Client: Which surface does my nanobody cover on this DUF2922 domain-containing protein from Lactobacillaceae?

Target: MKQLQMSFNNNEGKKTNLVLAEVKQDLDAETVKGAMQQLTDSQLFIKDGVSLYAEVLGAKYVERIVTEVFETPATA

Starting nanobody: QVQLQESGGGLVQAGGSLRLSCAASGSDFSILADGWYRQAPGKEREFVAAIASDGITNYADSVKGRFTISRDNAKNTVYLQMNSLKPEDTAVYYCAVIAIHPPRSLYWGQGTQVTVSS

Here is the predicted structure of the unmutated complex.
């Protein structure tokens, strides 16, 4: 299952990510952008004068694939 | 459609504690952030606390150190633990949710009364 990584700039130009681990896998761009814009407009996460989610940058589905190169068998 | 069910309000003496709950239900939604607001009689609604889906929190200065926001992802429920309550905390408390769910992204609860007697 892929995670949804939503990227924002804070109001100092630094990138902040918001990641959903359990999410519908086929969301369209308009739906995701609309929710991200609502978070930006809410200003809920202002810390020390810095708005963490000030500008929507984009969103992507991300998965981590671990391919085993080897595993040492346990010795009895 | 996302529906919010608030609970846990009531009457408590100053110095006491209450825990508010806000359970989100519906289909095909994912929560980005949860928040609590409050409105006392004759005052504007004010921010209390918020939690993002990744666990980042924010609190109003007036409640820092006394209130704790948390979420149970399996139940889609946000909690507000309110300790060391003061009479000035008396208000109707509203749960708000920002979710991925077309056509709307912002949902509000109907409010729960918290009354703190001196």
């Amino acid at each position: 299952m892929k995670q949804l990584q939503m990227s924002f700039n804070n109001n100092e130009g630094k990138k902040t990510n918001l990641v959903l681990a359990e999410v519908k896998q086929d969301l369209d761009a308009e739906t995701v952008k609309g929710a991200m814009q609502q978070l930006t407009d809410s200003q809920l996460f202002i810390k020390d004068g810095v708005s963490l989610y000030a500008e929507v940058l984009g969103a992507k589905y991300v998965e981590r694939i671990v391919t085993e190169v080897f595993e040492t068998p346990a010795t009895a | 459609q996302v529906q919010l069910q608030e609970s846990g309000g009531g009457l408590v003496q100053a110095g006491g504690s209450l825990r508010l709950s806000c359970a989100a239900s519906g289909s095909d939604f994912s929560i980005l952030a949860d928040g609590w607001y409050r409105q006392a009689p004759g005052k504007e609604r004010e921010f209390v606390a918020a939690i993002a889906s990744d666990g980042i929190t924010n609190y109003a200065d007036s409640v820092k150190g006394r209130f704790t926001i948390s979420r149970d992802n399996a139940k889609n429920t946000v909690y507000l633990q309110m300790n060391s309550l003061k009479p000035e905390d008396t208000a109707v408390y509203y749960c708000a949710v920002i979710a991925i769910h077309p056509p709307r992204s912002l949902y509000w609860g109907q409010g729960t009364q918290v009354t703190v007697s001196s």

Consultant: A largely hydrophobic patch spanning strands (Met6, Leu18, Leu20), a helix (Thr31 to Leu39) and loops (Leu27, Leu44, Phe45). Numbering is sequential along each chain, rather than by an antibody scheme. All structures and binding outcomes here are computed, not measured.

Client: Mutations are in the nanobody, each variant judged against the best so far, the working design. What is the expected effect of Ile56Thr? That CDR2 isoleucine rests on target Leu52.

Consultant: No effect on binding is expected, so it isn't adopted. Threonine only grazes target Phe45, Lys47 and Leu52, suggesting the original contact contributes little.

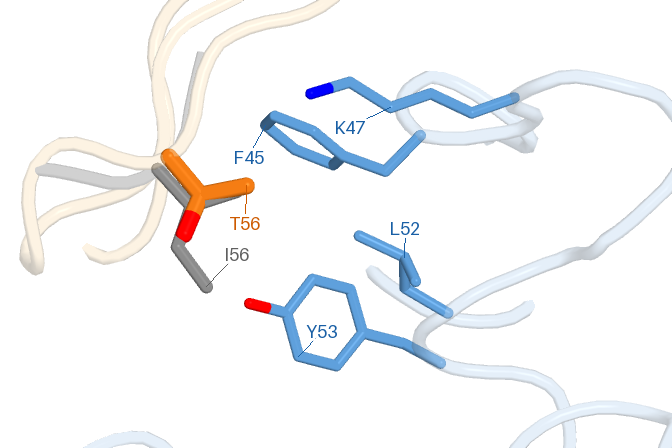
Ile56Thr near target Phe45, Lys47, Leu52 and Tyr53, with the old side chain gray, the new one orange and target residues blue. Dashes in these pictures mark polar contacts in a single prediction; the text counts only contacts that most of the models share.

Client: Are Ile31Val in CDR1 and Ala99Ile in CDR3 tolerated? The originals just brush target Leu20 and Ala35, respectively.

Consultant: Yes, with predicted affinity unchanged; the working design stays. Both replacements remain peripheral. Nanobody Leu32 trades target Leu20 for Leu39, and Ile100 reaches target Met6, apparently without net benefit.

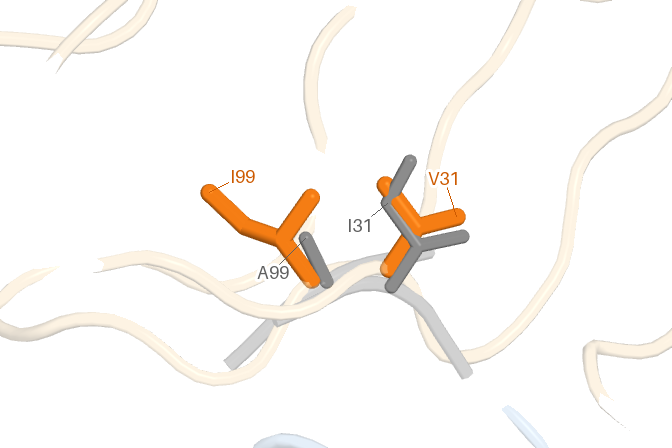
Ile31Val and Ala99Ile, with no target residue close enough to draw.

Client: How would Ile100Ser with Pro102Val change engagement? In CDR3, the isoleucine contacts target Leu27 and Ala35, the proline Thr31.

Consultant: They weaken modelled engagement. Valine keeps target Thr31, but serine loses Ala35. Lost hydrophobic packing may outweigh a new salt bridge from nanobody Asp28 to target Lys24, though the two mutations aren't separated.

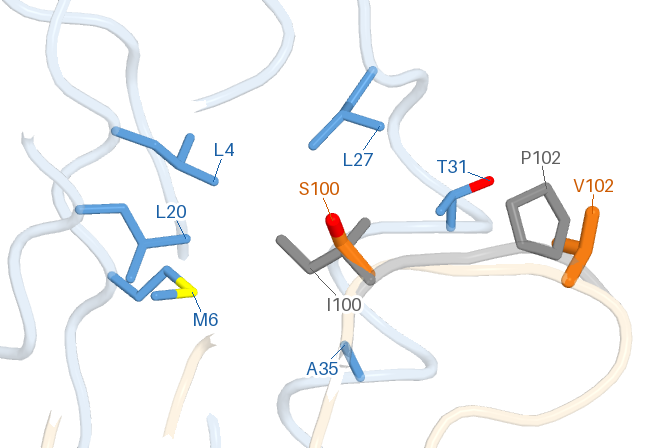
Ile100Ser and Pro102Val amid target Leu20, Leu27, Thr31 and Ala35.

Client: Is Leu32Phe bad news? This CDR1 leucine nestles among target Met6, Leu18, Leu20 and Ala35.

Consultant: Yes, predicted binding suffers badly. No reliable bound arrangement emerges, so there are no contacts to interpret. The ring may be too bulky for this pocket.

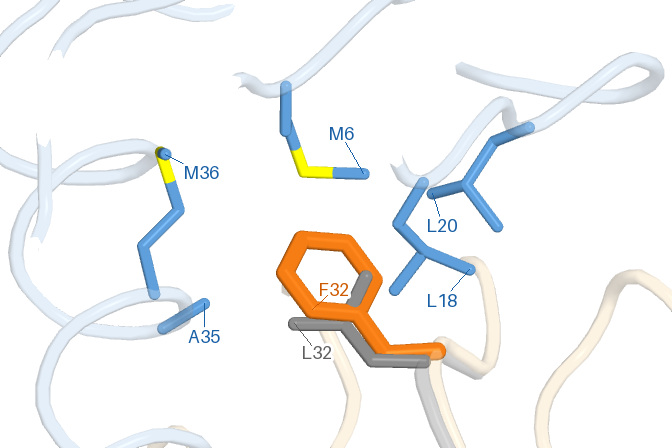
Leu32Phe among target Met6, Leu18, Leu20, Ala35 and Met36.

Client: What should I expect from Asp54Arg with Ser105Asp? The CDR2 aspartate touches target Leu18; the CDR3 serine, Ala35 and Gln38.

Consultant: Binding is expected to diminish. Arginine shifts to target Val19, the new aspartate keeps serine's partners, and nanobody Leu32 loses target Leu20. Burying charge against the helix could be costly, but either mutation might be responsible.

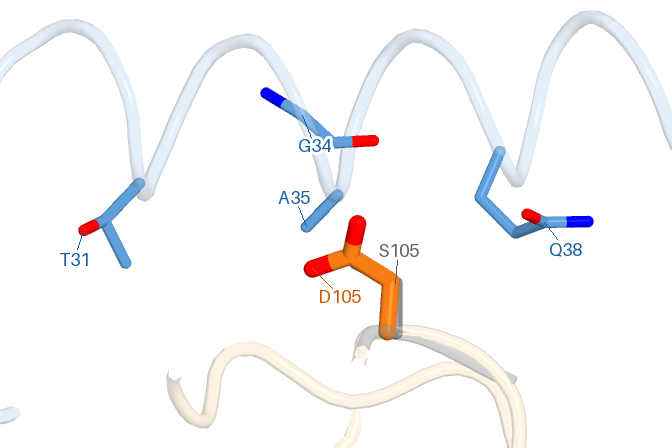
Ser105Asp beside target Thr31, Gly34, Ala35 and Gln38.

Client: Is Ile56Thr tolerated alongside Thr57Trp? Ile56 lies against target Leu52, while its CDR2 neighbor has no stable partner.

Consultant: Yes, and predicted affinity even improves, making this the working design. Thr56 meets target Phe45, while Trp57 lies against Lys47 and hydrogen-bonds to it through the backbone. Since Ile56Thr alone is neutral, tryptophan probably helps here, perhaps by covering lysine's hydrocarbon stem.

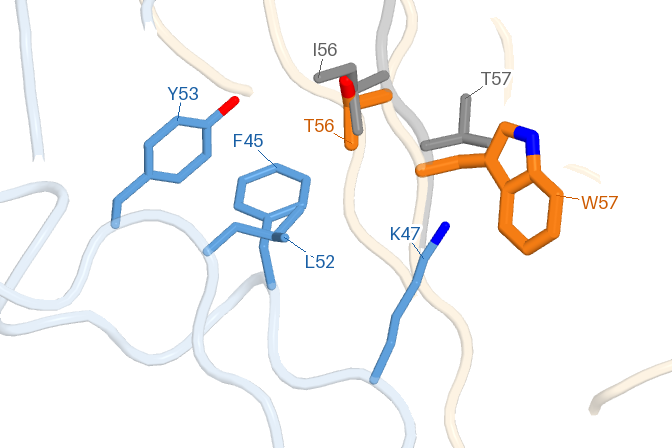
Ile56Thr and Thr57Trp near target Phe45, Lys47, Leu52 and Tyr53.

Client: How would Ser30Gly with Ser53Trp affect engagement? Ser30 in CDR1 hydrogen-bonds to target Glu22's backbone; Ser53 in CDR2 skims Leu18, Val19 and Leu20.

Consultant: They weaken it in the model. Tryptophan settles on target Leu20, but glycine gives up the hydrogen bond, and nanobody Asn58 loses its bond to target Ile46. Those losses may outweigh the added packing.

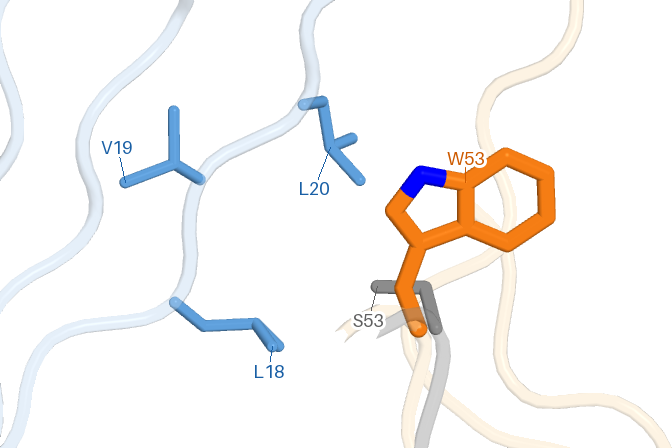
Ser53Trp beside target Leu18, Val19 and Leu20.

Client: Is Leu32Phe bad news in this working design, where leucine touches target Met6, Leu18 and Ala35?

Consultant: Yes, predicted binding falls sharply. The ring reaches target Met36 and Leu39 but leaves Leu18, and nanobody Ser105 loses its hydrogen bond to target Ala35's backbone. The extra bulk seems to disturb the surrounding fit.

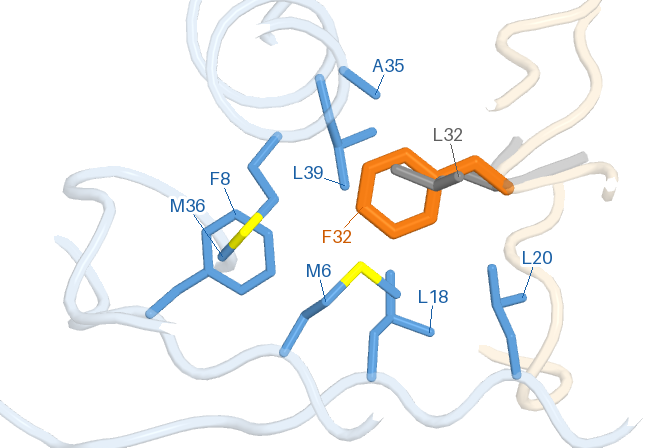
Leu32Phe surrounded by target Met6, Leu18, Ala35, Met36 and Leu39.

Client: What is the expected effect of Asp54Tyr, at the position touching target Leu18?

Consultant: It is expected to diminish binding. Tyrosine adds target Val19, but nanobody Ser30 loses its bond to target Glu22, and Trp57 comes off target Lys47. A large residue here may displace the loops.

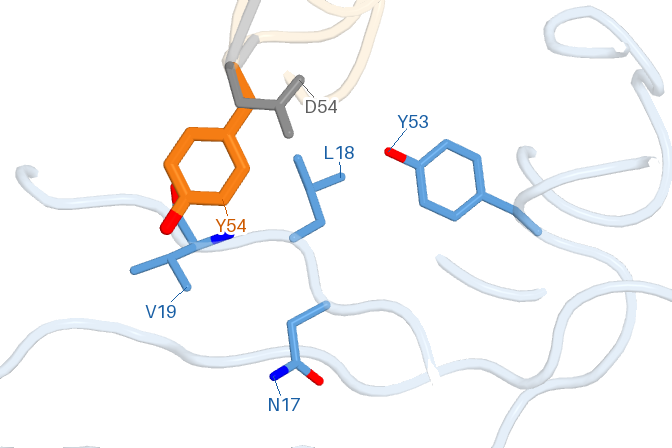
Asp54Tyr near target Asn17, Leu18, Val19 and Tyr53.

Client: Can Ala50Val and Leu106His go in without losing affinity? The CDR2 alanine contacts target Leu44 and Phe45; the CDR3 leucine, Gln38.

Consultant: No, predicted affinity drops. Valine keeps both partners, but histidine hardly reaches target Gln38. Nanobody Tyr37 and Trp57 also lose target Leu44 and Lys47, respectively. Valine may wedge the surfaces apart, though histidine could share the blame.

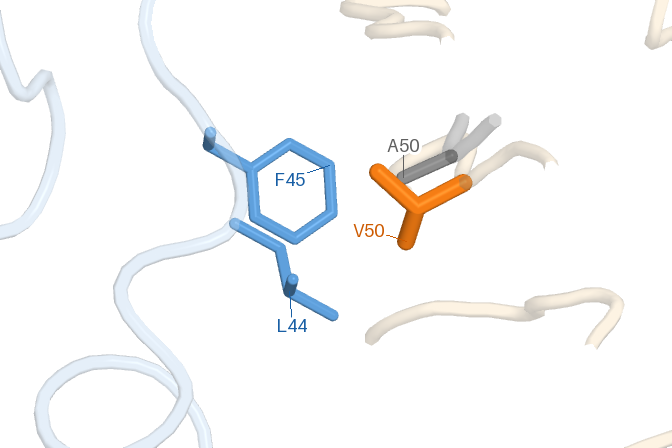
Ala50Val against target Leu44 and Phe45.

Client: How would Asn58Arg change engagement? This CDR2 asparagine hydrogen-bonds to the backbone of target Leu44 and Ile46, and touches Phe45 and Lys47.

Consultant: It weakens predicted engagement. Arginine keeps only the Leu44 hydrogen bond, and nanobody Trp57 loses target Lys47. Asparagine's short amide, both donor and acceptor, probably matches this backbone better.

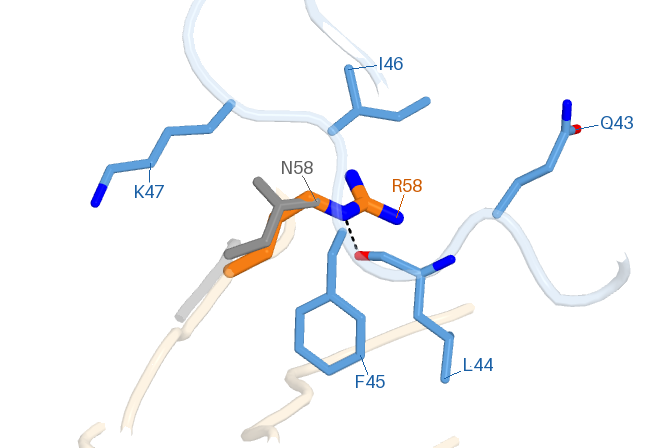
Asn58Arg along target Leu44, Phe45, Ile46 and Lys47.

Client: Is Ile31Tyr with Thr56Asn bad news? Ile31 grazes target Leu20, and Thr56 sits on Phe45.

Consultant: Yes, modelled binding suffers. Tyrosine stays peripheral, while asparagine swaps target Phe45 for Leu52 and hydrogen-bonds to Tyr53, as does nanobody Asp54. These contacts don't explain the decline.

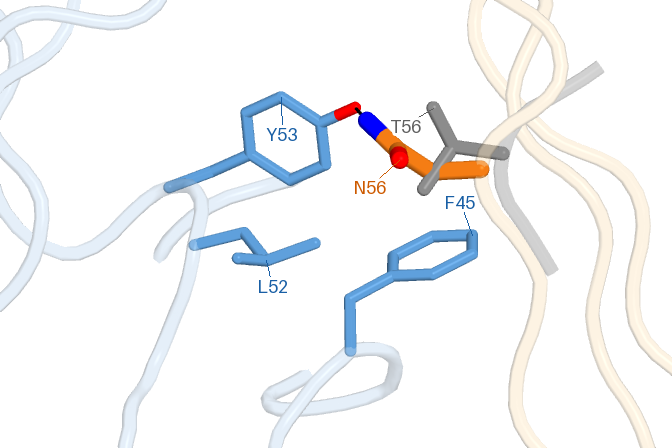
Thr56Asn near target Phe45, Leu52 and Tyr53.

Client: What do you expect from Ser30Trp, given serine's hydrogen bond to target Glu22's backbone?

Consultant: It is expected to enhance binding and becomes the working design. Tryptophan spreads across target Val23, Lys24 and Leu27. Covering that loop's nonpolar surface probably repays the lost hydrogen bond.

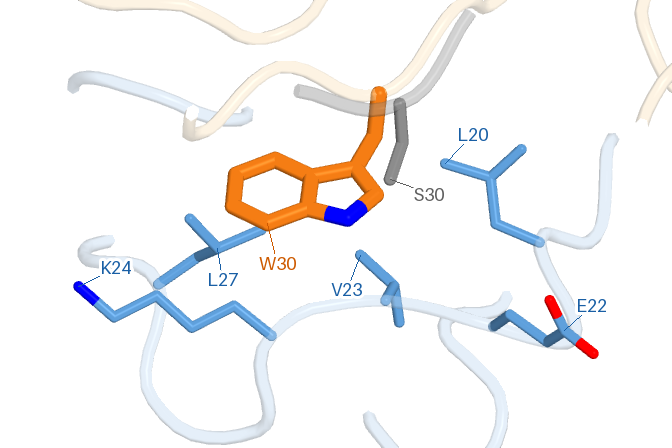
Ser30Trp beside target Glu22, Val23, Lys24 and Leu27.

Client: Is Ile100Thr tolerated, where isoleucine touches target Leu27 and Ala35?

Consultant: No, some predicted affinity is lost. Threonine holds target Leu27 but loses Ala35, just as serine does. Bridging the two apparently takes a larger hydrophobic side chain.

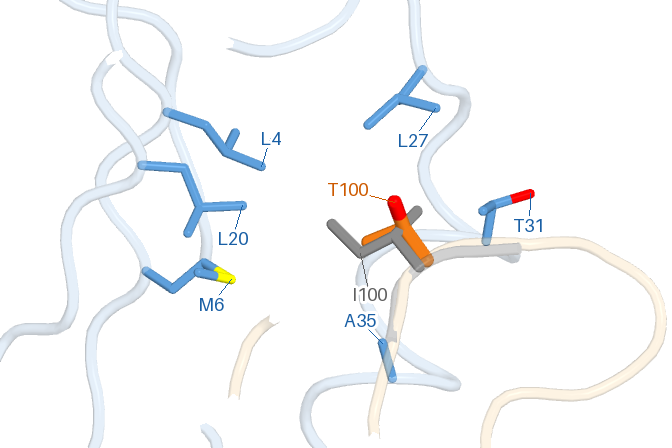
Ile100Thr amid target Leu20, Leu27, Thr31 and Ala35.

Client: What would Trp30Lys do to engagement, with that ring covering target Val23, Lys24 and Leu27?

Consultant: It weakens it computationally. Lysine hydrogen-bonds to target Ala21's backbone but keeps only Val23 of the three. Again, broad coverage seems worth more here than one hydrogen bond.

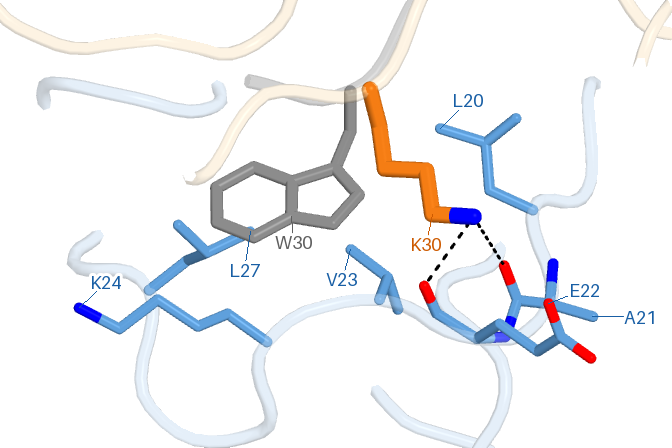
Trp30Lys near target Ala21, Val23, Lys24 and Leu27.

Client: Is Pro102Gln bad news? The proline leans on target Thr31.

Consultant: No, good news: predicted binding rises, and the working design takes it. Glutamine keeps that contact and adds a hydrogen bond to target Thr31, which proline's side chain cannot make. That likely helps, as may nanobody Leu32 regaining target Leu20.

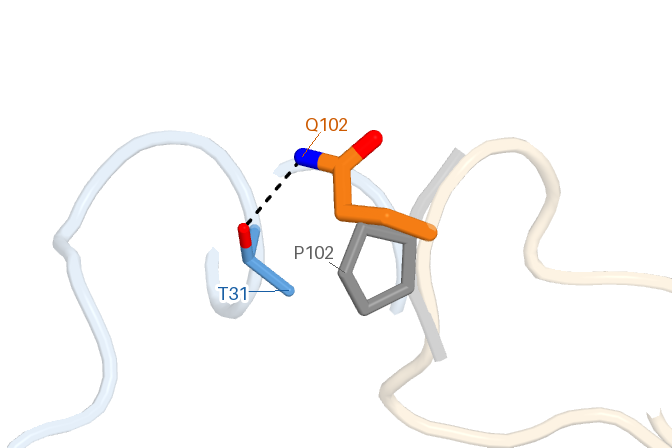
Pro102Gln beside target Thr31.

Client: What is expected of Ser53Ala with Trp57Thr? Serine skims target Leu18, Val19 and Leu20; tryptophan has its packing and backbone bond with Lys47.

Consultant: No effect on binding is expected, so the working design stands. Alanine remains marginal, and threonine loses target Lys47, merely brushing Phe45. Tryptophan may be dispensable by now, or alanine may compensate.

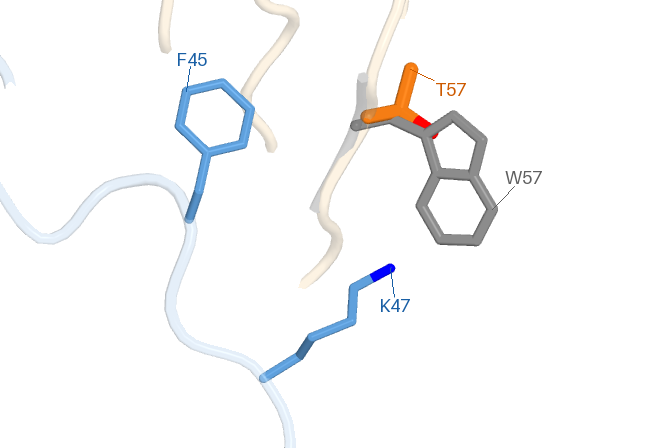
Trp57Thr near target Phe45 and Lys47.

Client: Is Leu32Phe tolerated with His101Gln? Leucine contacts target Met6, Leu18, Leu20 and Ala35; the CDR3 histidine just grazes Thr31.

Consultant: No, predicted affinity falls steeply. Glutamine finds no lasting partner. Phenylalanine keeps all four contacts and adds target Met36 and Leu39, yet its results alone make it the likely cause. More contacts can mean crowding.

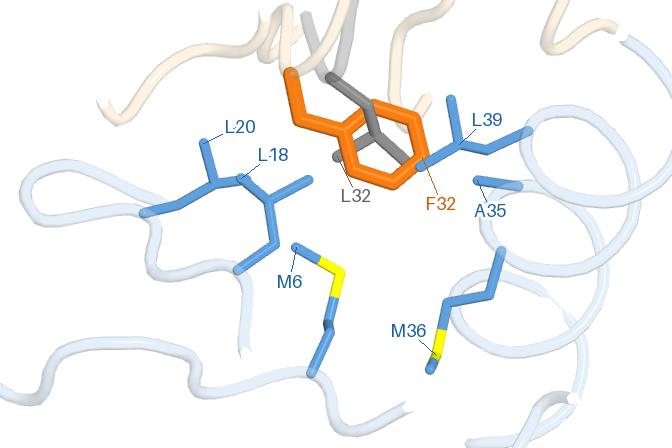
Leu32Phe among target Met6, Leu18, Leu20, Ala35, Met36 and Leu39.

Client: How would His101Thr with Ser105Pro change engagement? Histidine brushes target Thr31; serine touches Ala35 and Gln38, hydrogen-bonding to Ala35's backbone.

Consultant: They strengthen predicted engagement, and both are kept. Threonine stays marginal, while proline forgoes the hydrogen bond and lies across target Gly34, Ala35 and Gln38. Nanobody Ile100 gains target Val32, and Gln102 loses its packing on target Thr31 but keeps the bond. Proline may stiffen CDR3 against the helix, though neither mutation is isolated.

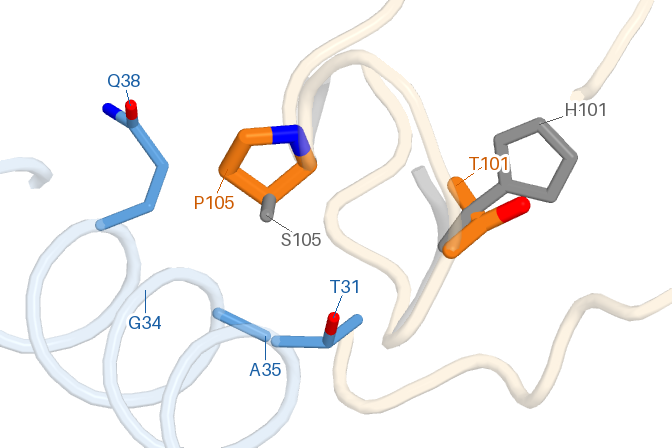
Ser105Pro and His101Thr along target Thr31, Gly34, Ala35 and Gln38.

Client: Which design comes out best overall?

Consultant: That one, carrying Ser30Trp, Ile56Thr, Thr57Trp, His101Thr, Pro102Gln and Ser105Pro. It is predicted to bind far better than the start, with a confidently modelled interface.

Final nanobody: QVQLQESGGGLVQAGGSLRLSCAASGSDFWILADGWYRQAPGKEREFVAAIASDGTWNYADSVKGRFTISRDNAKNTVYLQMNSLKPEDTAVYYCAVIAITQPRPLYWGQGTQVTVSS

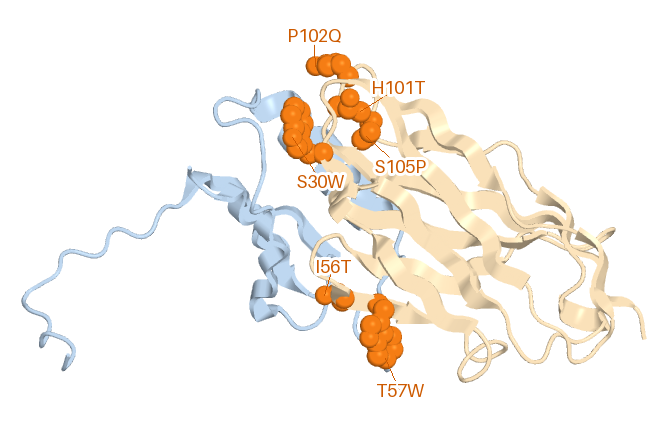
The final complex, target pale blue and nanobody pale orange, with side chains that differ from the start as orange spheres.

Client: So what does this target want from a binder?

Consultant: The predictions favor well-fitted hydrophobic side chains: leucine at nanobody position 32 in the pocket of target Met6, Leu18, Leu20 and Ala35; isoleucine at 100 bridging target Leu27 and Ala35; and tryptophan at 30 over target Val23, Lys24 and Leu27. Nanobody Tyr37, Phe47 and small alanines at 33, 50 and 52 cover target Leu44 and Phe45, though these are largely unexplored.

They also favor well-placed amides, with Asn58 bonding to the backbone of target Leu44 and Ile46, and Gln102 to target Thr31. Proline at 105, paired with Thr101, appears to suit the helix, while the need for Trp57 is less certain.

Above all, they argue against phenylalanine at 32. They also disfavor small polar residues at 100, lysine at 30, arginine at 58 and, more tentatively, extra bulk at 50 or 54.